The target is a bacterial relaxase/mobilization nuclease domain-containing protein.

Target sequence: MATTKIFSISADDLAALNYIANPDKTDNGRLIITEGCSSDPLQASHDFAEIRKHGTDKSSVLAQHFIVCFKPGEITPERALQLGQEICEHFLKGEYQYFMTCYIDKNHTHLHVVFNKTNCIDGRTF

Starting nanobody, numbered sequentially: QVQLQESGGGLVQAGDSLRLSCAASGRTFRIAGMGWFRQAPGKEREFVAGIKRYGNNTHYADFVKGRFTISRDNVKNTVYLQMNSLKPEDTAVYYCAAKLRQGSLDRIEDYDYWGQGTQVTVSS

This is the structural model for those sequences.
């Protein structure tokens, strides 16, 4: 059974993007899927910031970090990414930029999703 | 509201090149992606090429891959379609379209705003 958690990013969304894109854990960057932003973390942070400029919420929240943890051997990394895309389509509905990675460290397969706080359509906050 | 204006169509000979432009105005910050579609006489409107506003992602229909290149200028809110090695079967009205939602570029039903179209005619 997979477990999930989500938390807000307020201080440094570039640091979060660099963290989840770690090449040592993402098969040298192969296990990355993005929507509405670059697969380069620095450029992705700029892509997020550009959309936030048009948002209505001026709080310090920048993005959300969503995590799915799988049991060892439960799923392949490629299948996990596919599942992650389905999950994001369901709850984000194409209205938010996101940067998703799959970690393949020796303990567990994880999905990491960092998605922008600002809705691309209407500027509302998630 | 978003308004789209195509330009660059015309009459050319087979083998020639042509560059189409589409300028977006209005609430352009809402655009997630833009695409080109075409409609030949007696045929349904079909996807040609699309580009996301962010992420440098492009997608091409199989029939034009390698001959056409889509690009964008986000400062000018303009997309371009460079069409090389044109063939008589490329003759059509070319439409620019814009979509508000992230996701696939090639689904005609996902596009929210449309231009009036520009005629491209390729003589043999």
């Amino acid at each position: 059974m997979a477990t999930t958690k989500i938390f807000s990013i307020s201080a440094d969304d570039l640091a979060a993007l660099n963290y989840i894109a770690n090449p040592d854990k993402t098969d040298n960057g192969r296990l990355i899927i993005t929507e509405g932003c670059s697969s380069d973390p620095l450029q992705a942070s700029h892509d997020f910031a550009e959309i936030r400029k048009h948002g209505t919420d001026k709080s310090s929240v920048l993005a959300q970090h969503f995590i799915v943890c799988f049991k060892p051997g439960e799923i392949t990394p490629e299948r996990a990414l596919q599942l992650g895309q389905e999950i994001c389509e369901h709850f984000l509905k194409g209205e938010y930029q996101y940067f998703m990675t799959c970690y393949i460290d020796k303990n567990h397969t994880h999905l990491h999703v960092v998605f922008n706080k600002t809705n691309c359509i209407d500027g509302r906050t998630f | 509201q978003v308004q789209l204006q195509e330009s660059g169509g015309g009459l050319v000979q087979a083998g020639d090149s042509l560059r189409l432009s589409c300028a977006a105005s209005g609430r352009t910050f809402r655009i997630a992606g833009m695409g080109w579609f075409r409609q030949a006489p007696g045929k349904e409107r079909e996807f040609v090429a699309g580009i996301k506003r962010y992420g440098n992602n492009t997608h091409y229909a199989d029939f034009v891959k390698g001959r056409f290149t889509i690009s964008r200028d986000n400062v000018k809110n303009t997309v371009y379609l460079q069409m090389n090695s044109l063939k008589p079967e490329d003759t059509a009205v070319y439409y620019c379209a814009a979509k508000l939602r992230q996701g696939s570029l090639d689904r005609i039903e996902d596009y929210d705003y449309w231009g009036q179209g520009t005629q491209v005619t390729v003589s043999s």

All structures and binding outcomes here are computed predictions, not measurements.

## Design 1: Y54I+L100I

The binder's Tyr54, in CDR2, rests on the target's helix residues Asp47, Glu50 and Ile51, while Leu100, in CDR3, grazes target Ile121. Predicted affinity falls, so the start remains the running best. Ile100 packs against Ile121, but Ile54 trades Glu50 and Ile51 for target Gly36 and Cys37, probably covering too little of the helix.

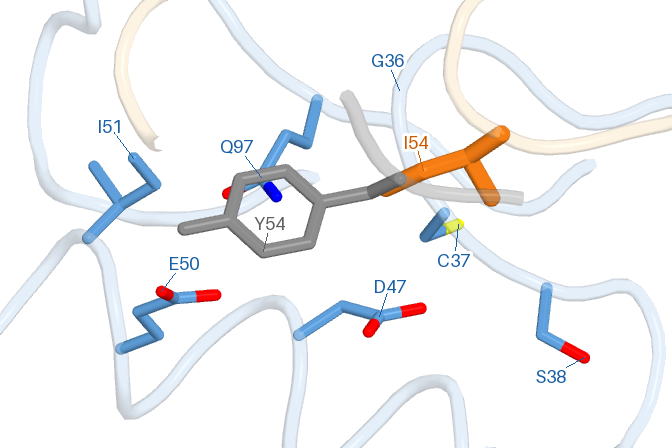
Y54I, with the old side chain gray, the new one orange and target residues, including Asp47, Glu50 and Ile51, blue. The close-ups each come from a single predicted structure, whose polar contacts are dashed; the discussion ignores those that don't recur across predictions.

## Design 2: Y54L+N56D

Tyr54 lies against the same helix, and its CDR2 neighbor Asn56 has no stable contact. The pair is predicted to improve binding and becomes the running best. Leu54 keeps target Asp47 and Ile51, Asp56 hydrogen-bonds to target Ser39, and binder Gln102 gains a hydrogen bond to the target's Gly36 backbone. The new bonds may outweigh the lost ring.

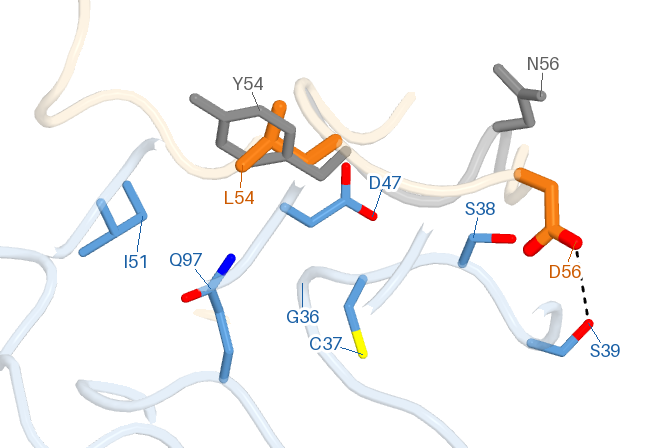
Y54L+N56D beside target Ser39, Asp47 and Ile51.

## Design 3: K52Y+L100K

The binder's Lys52 forms a salt bridge with Glu35 on a target strand, and Leu100 leans on target Ile121. Computed binding goes down sharply. No reliable pose emerges, so blaming the lost charge pair is only a plausible guess.

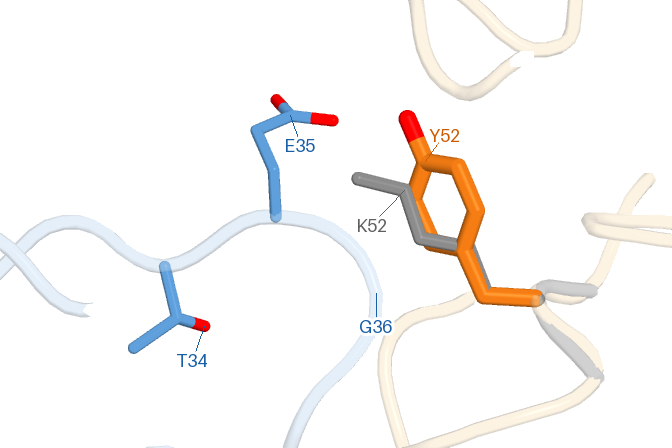
K52Y, overlaid on the earlier pose, near target Thr34, Glu35 and Gly36.

## Design 4: Q102F+D112N

In CDR3, Gln102 packs against target Glu35 and Gly94 and hydrogen-bonds to the Gly36 and Gly94 backbones. Binder Asp112 has no lasting contact. This design comes out ahead in the prediction, and both mutations carry forward. Phe102 keeps the backbone bond to Gly94 and spreads across target Glu35, Gly36, Gly94, Glu95, Tyr96, Gln97 and Cys120. That broad packing is the likelier cause, since Asn112 makes no stable contact, though neither mutation is tested alone.

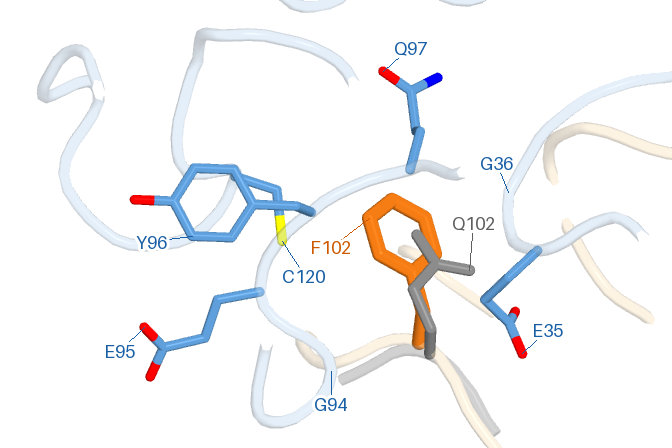
Q102F among target Glu35, Gly94, Tyr96, Gln97 and Cys120.

## Design 5: R53G+G55I

The binder's Arg53 forms a salt bridge with target Glu50, and Gly55 brushes target Cys37, Ser38 and Asp47. Predicted affinity falls steeply. The bridge disappears, Ile55 only grazes target Thr34, and binder Leu54 and Phe102 lose target Ile51 and Glu95, respectively. Moving the flexible glycine may reshape CDR2.

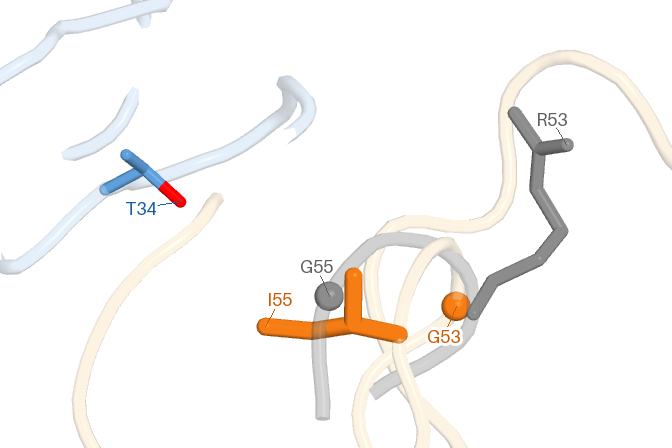
R53G+G55I near target Thr34, with the old binder overlaid on the new pose.

## Design 6: G55W+F102I

The binder's Gly55 sits lightly against target Cys37, Ser38 and Asp47, while Phe102 covers the patch around target Tyr96. The mutations are predicted to impair binding severely, and the complex cannot be placed with confidence. Tryptophan may crowd CDR2 while isoleucine underfills the ring's site.

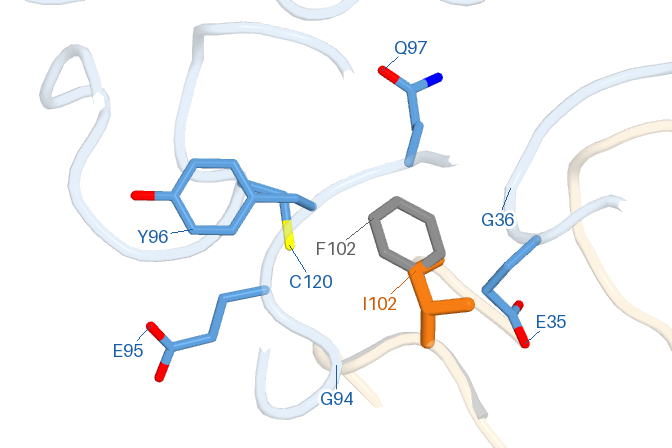
F102I, overlaid on the earlier pose, with target Glu35, Gly94 and Tyr96.

## Design 7: F29P+D56N

Phe29, in CDR1, packs against target His54, and binder Asp56 now only skims target Ser38 and Ser39. The design comes out far behind in the prediction. Neither new residue holds a contact, and binder Arg53 and Leu54 lose their grip on the helix. Proline may distort CDR1 as well as removing its ring contact.

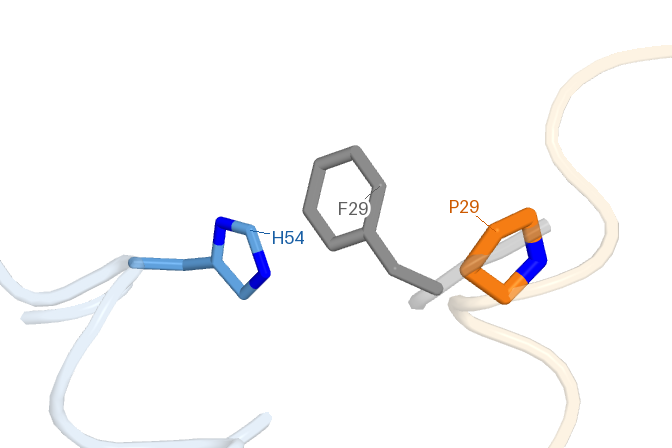
F29P beside target His54.

## Design 8: L100R+F102H

The binder's Leu100 grazes target Cys120 and Ile121, next to the patch under Phe102. Computed binding goes down a long way. Arg100 packs against Ile121, but His102 loses target Glu95, Tyr96 and Gln97, and binder Leu54 leaves target Ile51. A smaller, more polar ring probably fits less well.

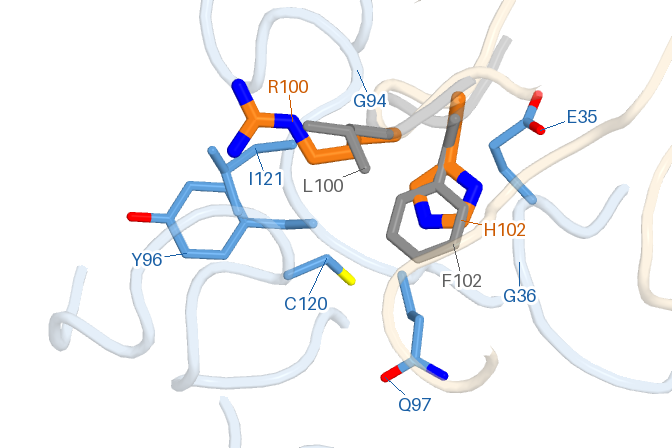
L100R+F102H with target Gly94, Tyr96, Cys120 and Ile121.

## Design 9: G55N+D56E

The binder's Gly55 and Asp56 both touch the target loop around Ser38 lightly. The pair is predicted to diminish binding. Asn55 makes only glancing contacts and Glu56 no steady ones, while binder Arg53 and Leu54 lose target Glu50 and Ile51. The added bulk may nudge CDR2 off the helix.

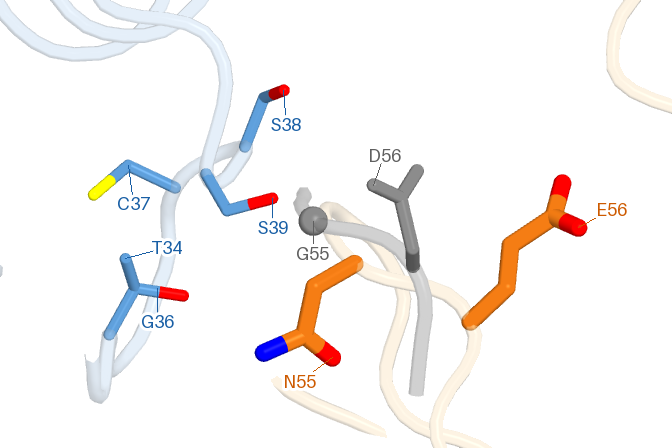
G55N+D56E near target Thr34, Cys37, Ser38 and Ser39.

## Design 10: F29H+R101S

The binder's Phe29 meets target His54, while Arg101 forms a salt bridge with target Glu95 and packs against it and Ile121. Predicted affinity falls sharply. His29 still meets His54, whereas Ser101 merely brushes target Gly94 and Ile121. Losing arginine's charge and reach is the likelier explanation.

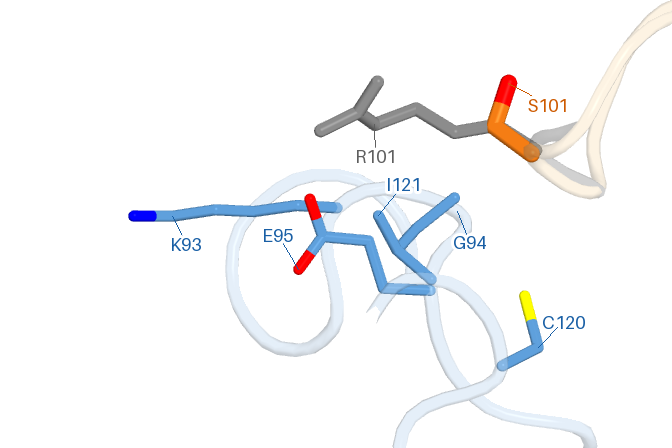
R101S beside target Gly94, Glu95 and Ile121.

## Design 11: F29Y+L54Y

The binder's Phe29 rests on target His54, and Leu54 on target Gly36, Asp47 and Ile51. These mutations are predicted to boost binding, giving a new running best. Tyr29 keeps its histidine partner, and the restored Tyr54 adds target Glu50, although binder Arg53 loses its salt bridge there. Binder Phe102 also reaches Ile51. Fuller coverage of the helix probably repays the lost bridge.

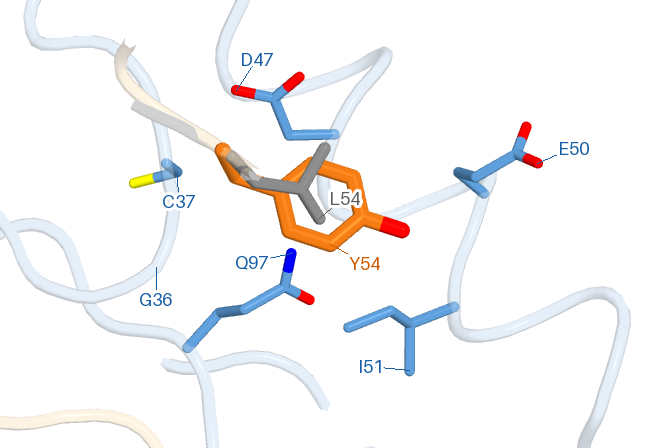
L54Y against target Gly36, Asp47, Glu50 and Ile51.

## Design 12: L100I+F102I

The binder's Leu100 skims target Cys120 and Ile121, while Phe102 spans its patch from target Ile51 to Cys120. The prediction puts this design far behind. Ile100 packs against Ile121, but Ile102 retains only target Glu35, Gly36 and Gly94, and binder Tyr54 loses target Glu50. A short, branched side chain apparently cannot replace the ring.

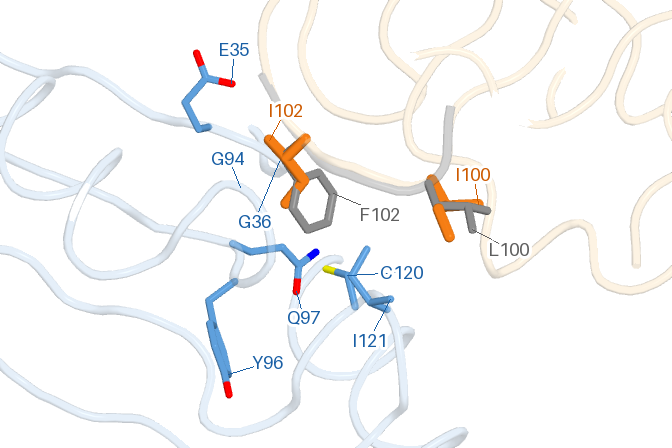
L100I+F102I with target Glu35, Gly94, Tyr96 and Ile121.

## Design 13: Y29F+Y54F

Two binder tyrosines lose their hydroxyls: Tyr29 on target His54, and Tyr54 on target Gly36, Asp47, Glu50 and Ile51. Computed binding is essentially unchanged, and the running best keeps its tyrosines. Both phenylalanines hold the same partners; binder Arg53 regains Glu50 while Phe102 loses Ile51. The rings seem to matter more than the hydroxyls.

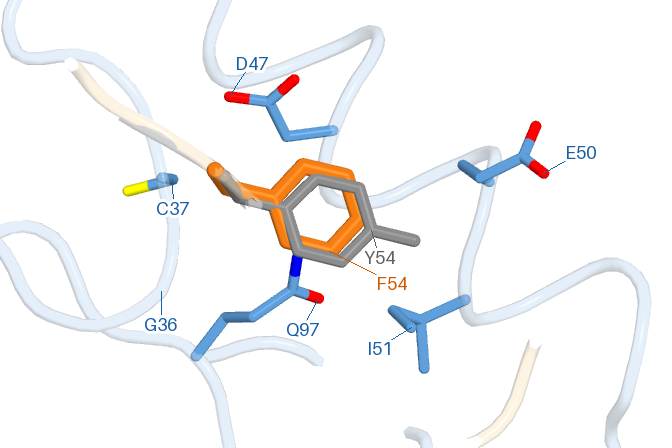
Y54F beside target Asp47, Glu50 and Ile51.

## Design 14: R30Q+F102N

Arg30, in CDR1, hydrogen-bonds to the target's Ile121 backbone, and Phe102 fills the site by target Tyr96. Predicted affinity falls. Gln30 preserves the bond. Asn102 adds a hydrogen bond to the target's Gly94 backbone but packs only against Glu35 and Gly94, suggesting that a polar bond does not make up for lost surface.

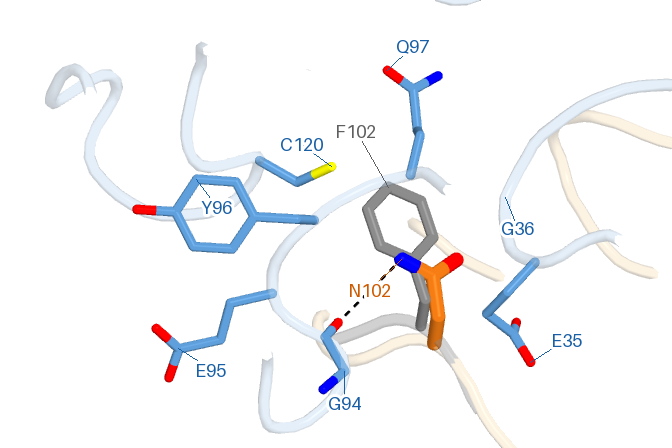
F102N among target Glu35, Gly94, Tyr96 and Gln97.

## Design 15: G55N+F102M

The binder's Gly55 brushes target Cys37, Ser38 and Asp47, and Phe102 reaches from the target's Gly94 loop to Ile51. Computed binding goes down steeply. Met102 keeps the ring's partners except Ile51, and Asn55 hydrogen-bonds to target Thr34 and the Cys37 backbone. However, binder Tyr54 slips from target Glu50 and Ile51 toward Cys37, so the new bonds may hold CDR2 in a poorer position.

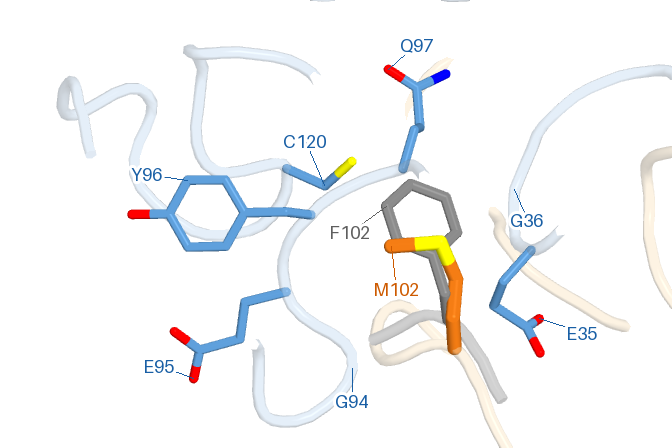
F102M with target Glu35, Tyr96, Gln97 and Cys120.

## Design 16: Y54Q+F102K

The binder's Tyr54 and Phe102 cover adjoining surfaces, sharing target Gly36 and Ile51. Replacing both is predicted to impair binding greatly. The model finds no trustworthy pose, but flexible polar side chains presumably substitute poorly for two packed rings.

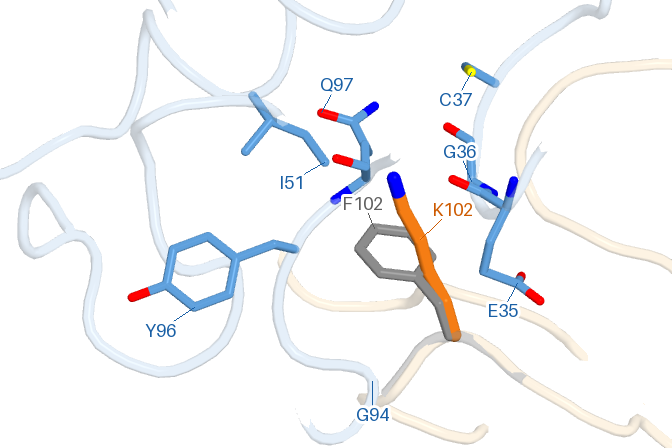
F102K, overlaid on the earlier pose, near target Glu35, Ile51 and Tyr96.

## Design 17: Y29T+G55L

The binder's Tyr29 lies on target His54, with Gly55 just touching target Cys37, Ser38 and Asp47. Predicted affinity falls by a wide margin. Leu55 packs against Ser38, but Thr29 has no stable partner, and binder Tyr54 and Phe102 both lose target Ile51. Either mutation could loosen the hold on the helix.

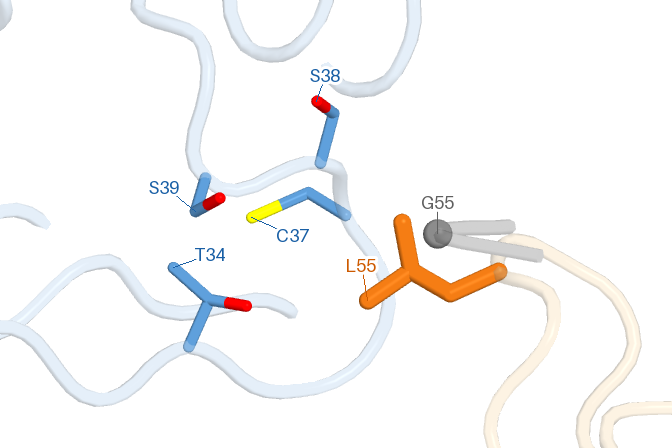
G55L near target Thr34, Cys37, Ser38 and Ser39.

## Design 18: G55D+L100D

Both binder residues make only light contact, Gly55 around target Cys37 and Leu100 with target Cys120 and Ile121. The design comes out behind in the prediction. Asp100 packs against Ile121, Asp55 grazes target Thr34 and Cys37, and binder Tyr54 loses target Glu50. Extra negative charge may suit this acidic surface poorly.

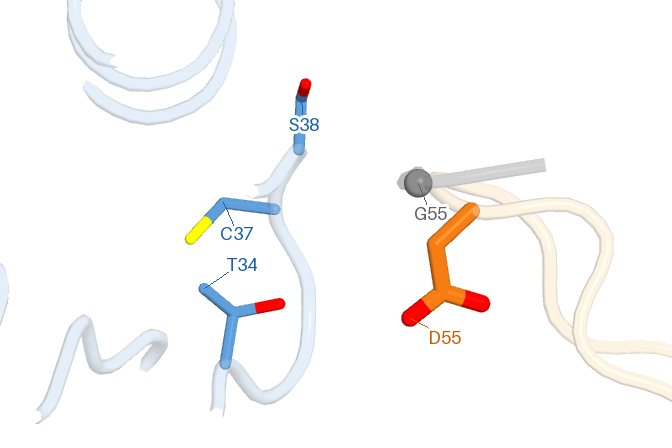
G55D beside target Thr34, Cys37 and Ser38.

## What the target wants

The best overall is Design 11, which carries F29Y+N56D+Q102F+D112N relative to the start and is predicted to bind far better, with a confidently modelled interface.

Final sequence: QVQLQESGGGLVQAGDSLRLSCAASGRTYRIAGMGWFRQAPGKEREFVAGIKRYGDNTHYADFVKGRFTISRDNVKNTVYLQMNSLKPEDTAVYYCAAKLRFGSLDRIEDYNYWGQGTQVTVSS

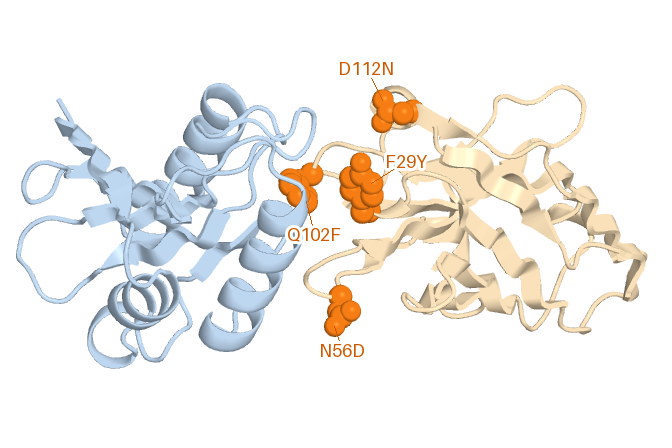
The final complex, with the target pale blue, the binder pale orange and side chains that differ from the start as orange spheres.

The predictions favor aromatic rings at three binder positions: phenylalanine at 102, between target Glu35 and the Gly94 to Gln97 loop, and tyrosine or phenylalanine at 54 and 29, along the target helix. Around them, binder Lys52 and Arg101 supply positive charges for target Glu35 and Glu95. Hydrogen bonds join binder Arg30 to the target's Ile121 backbone, and the binder backbone at 102 and 103 to target Gly94 and Glu35. The separate value of binder Asp56 and Asn112 is unresolved.

The predictions also favor keeping binder Gly55, since every design that replaces it falls behind. They disfavor smaller, polar or flexible replacements for Phe102, loss of the aromatic ring at 29, and removal of Lys52 or Arg101. Because the mutations come in pairs, each of these preferences remains an inference.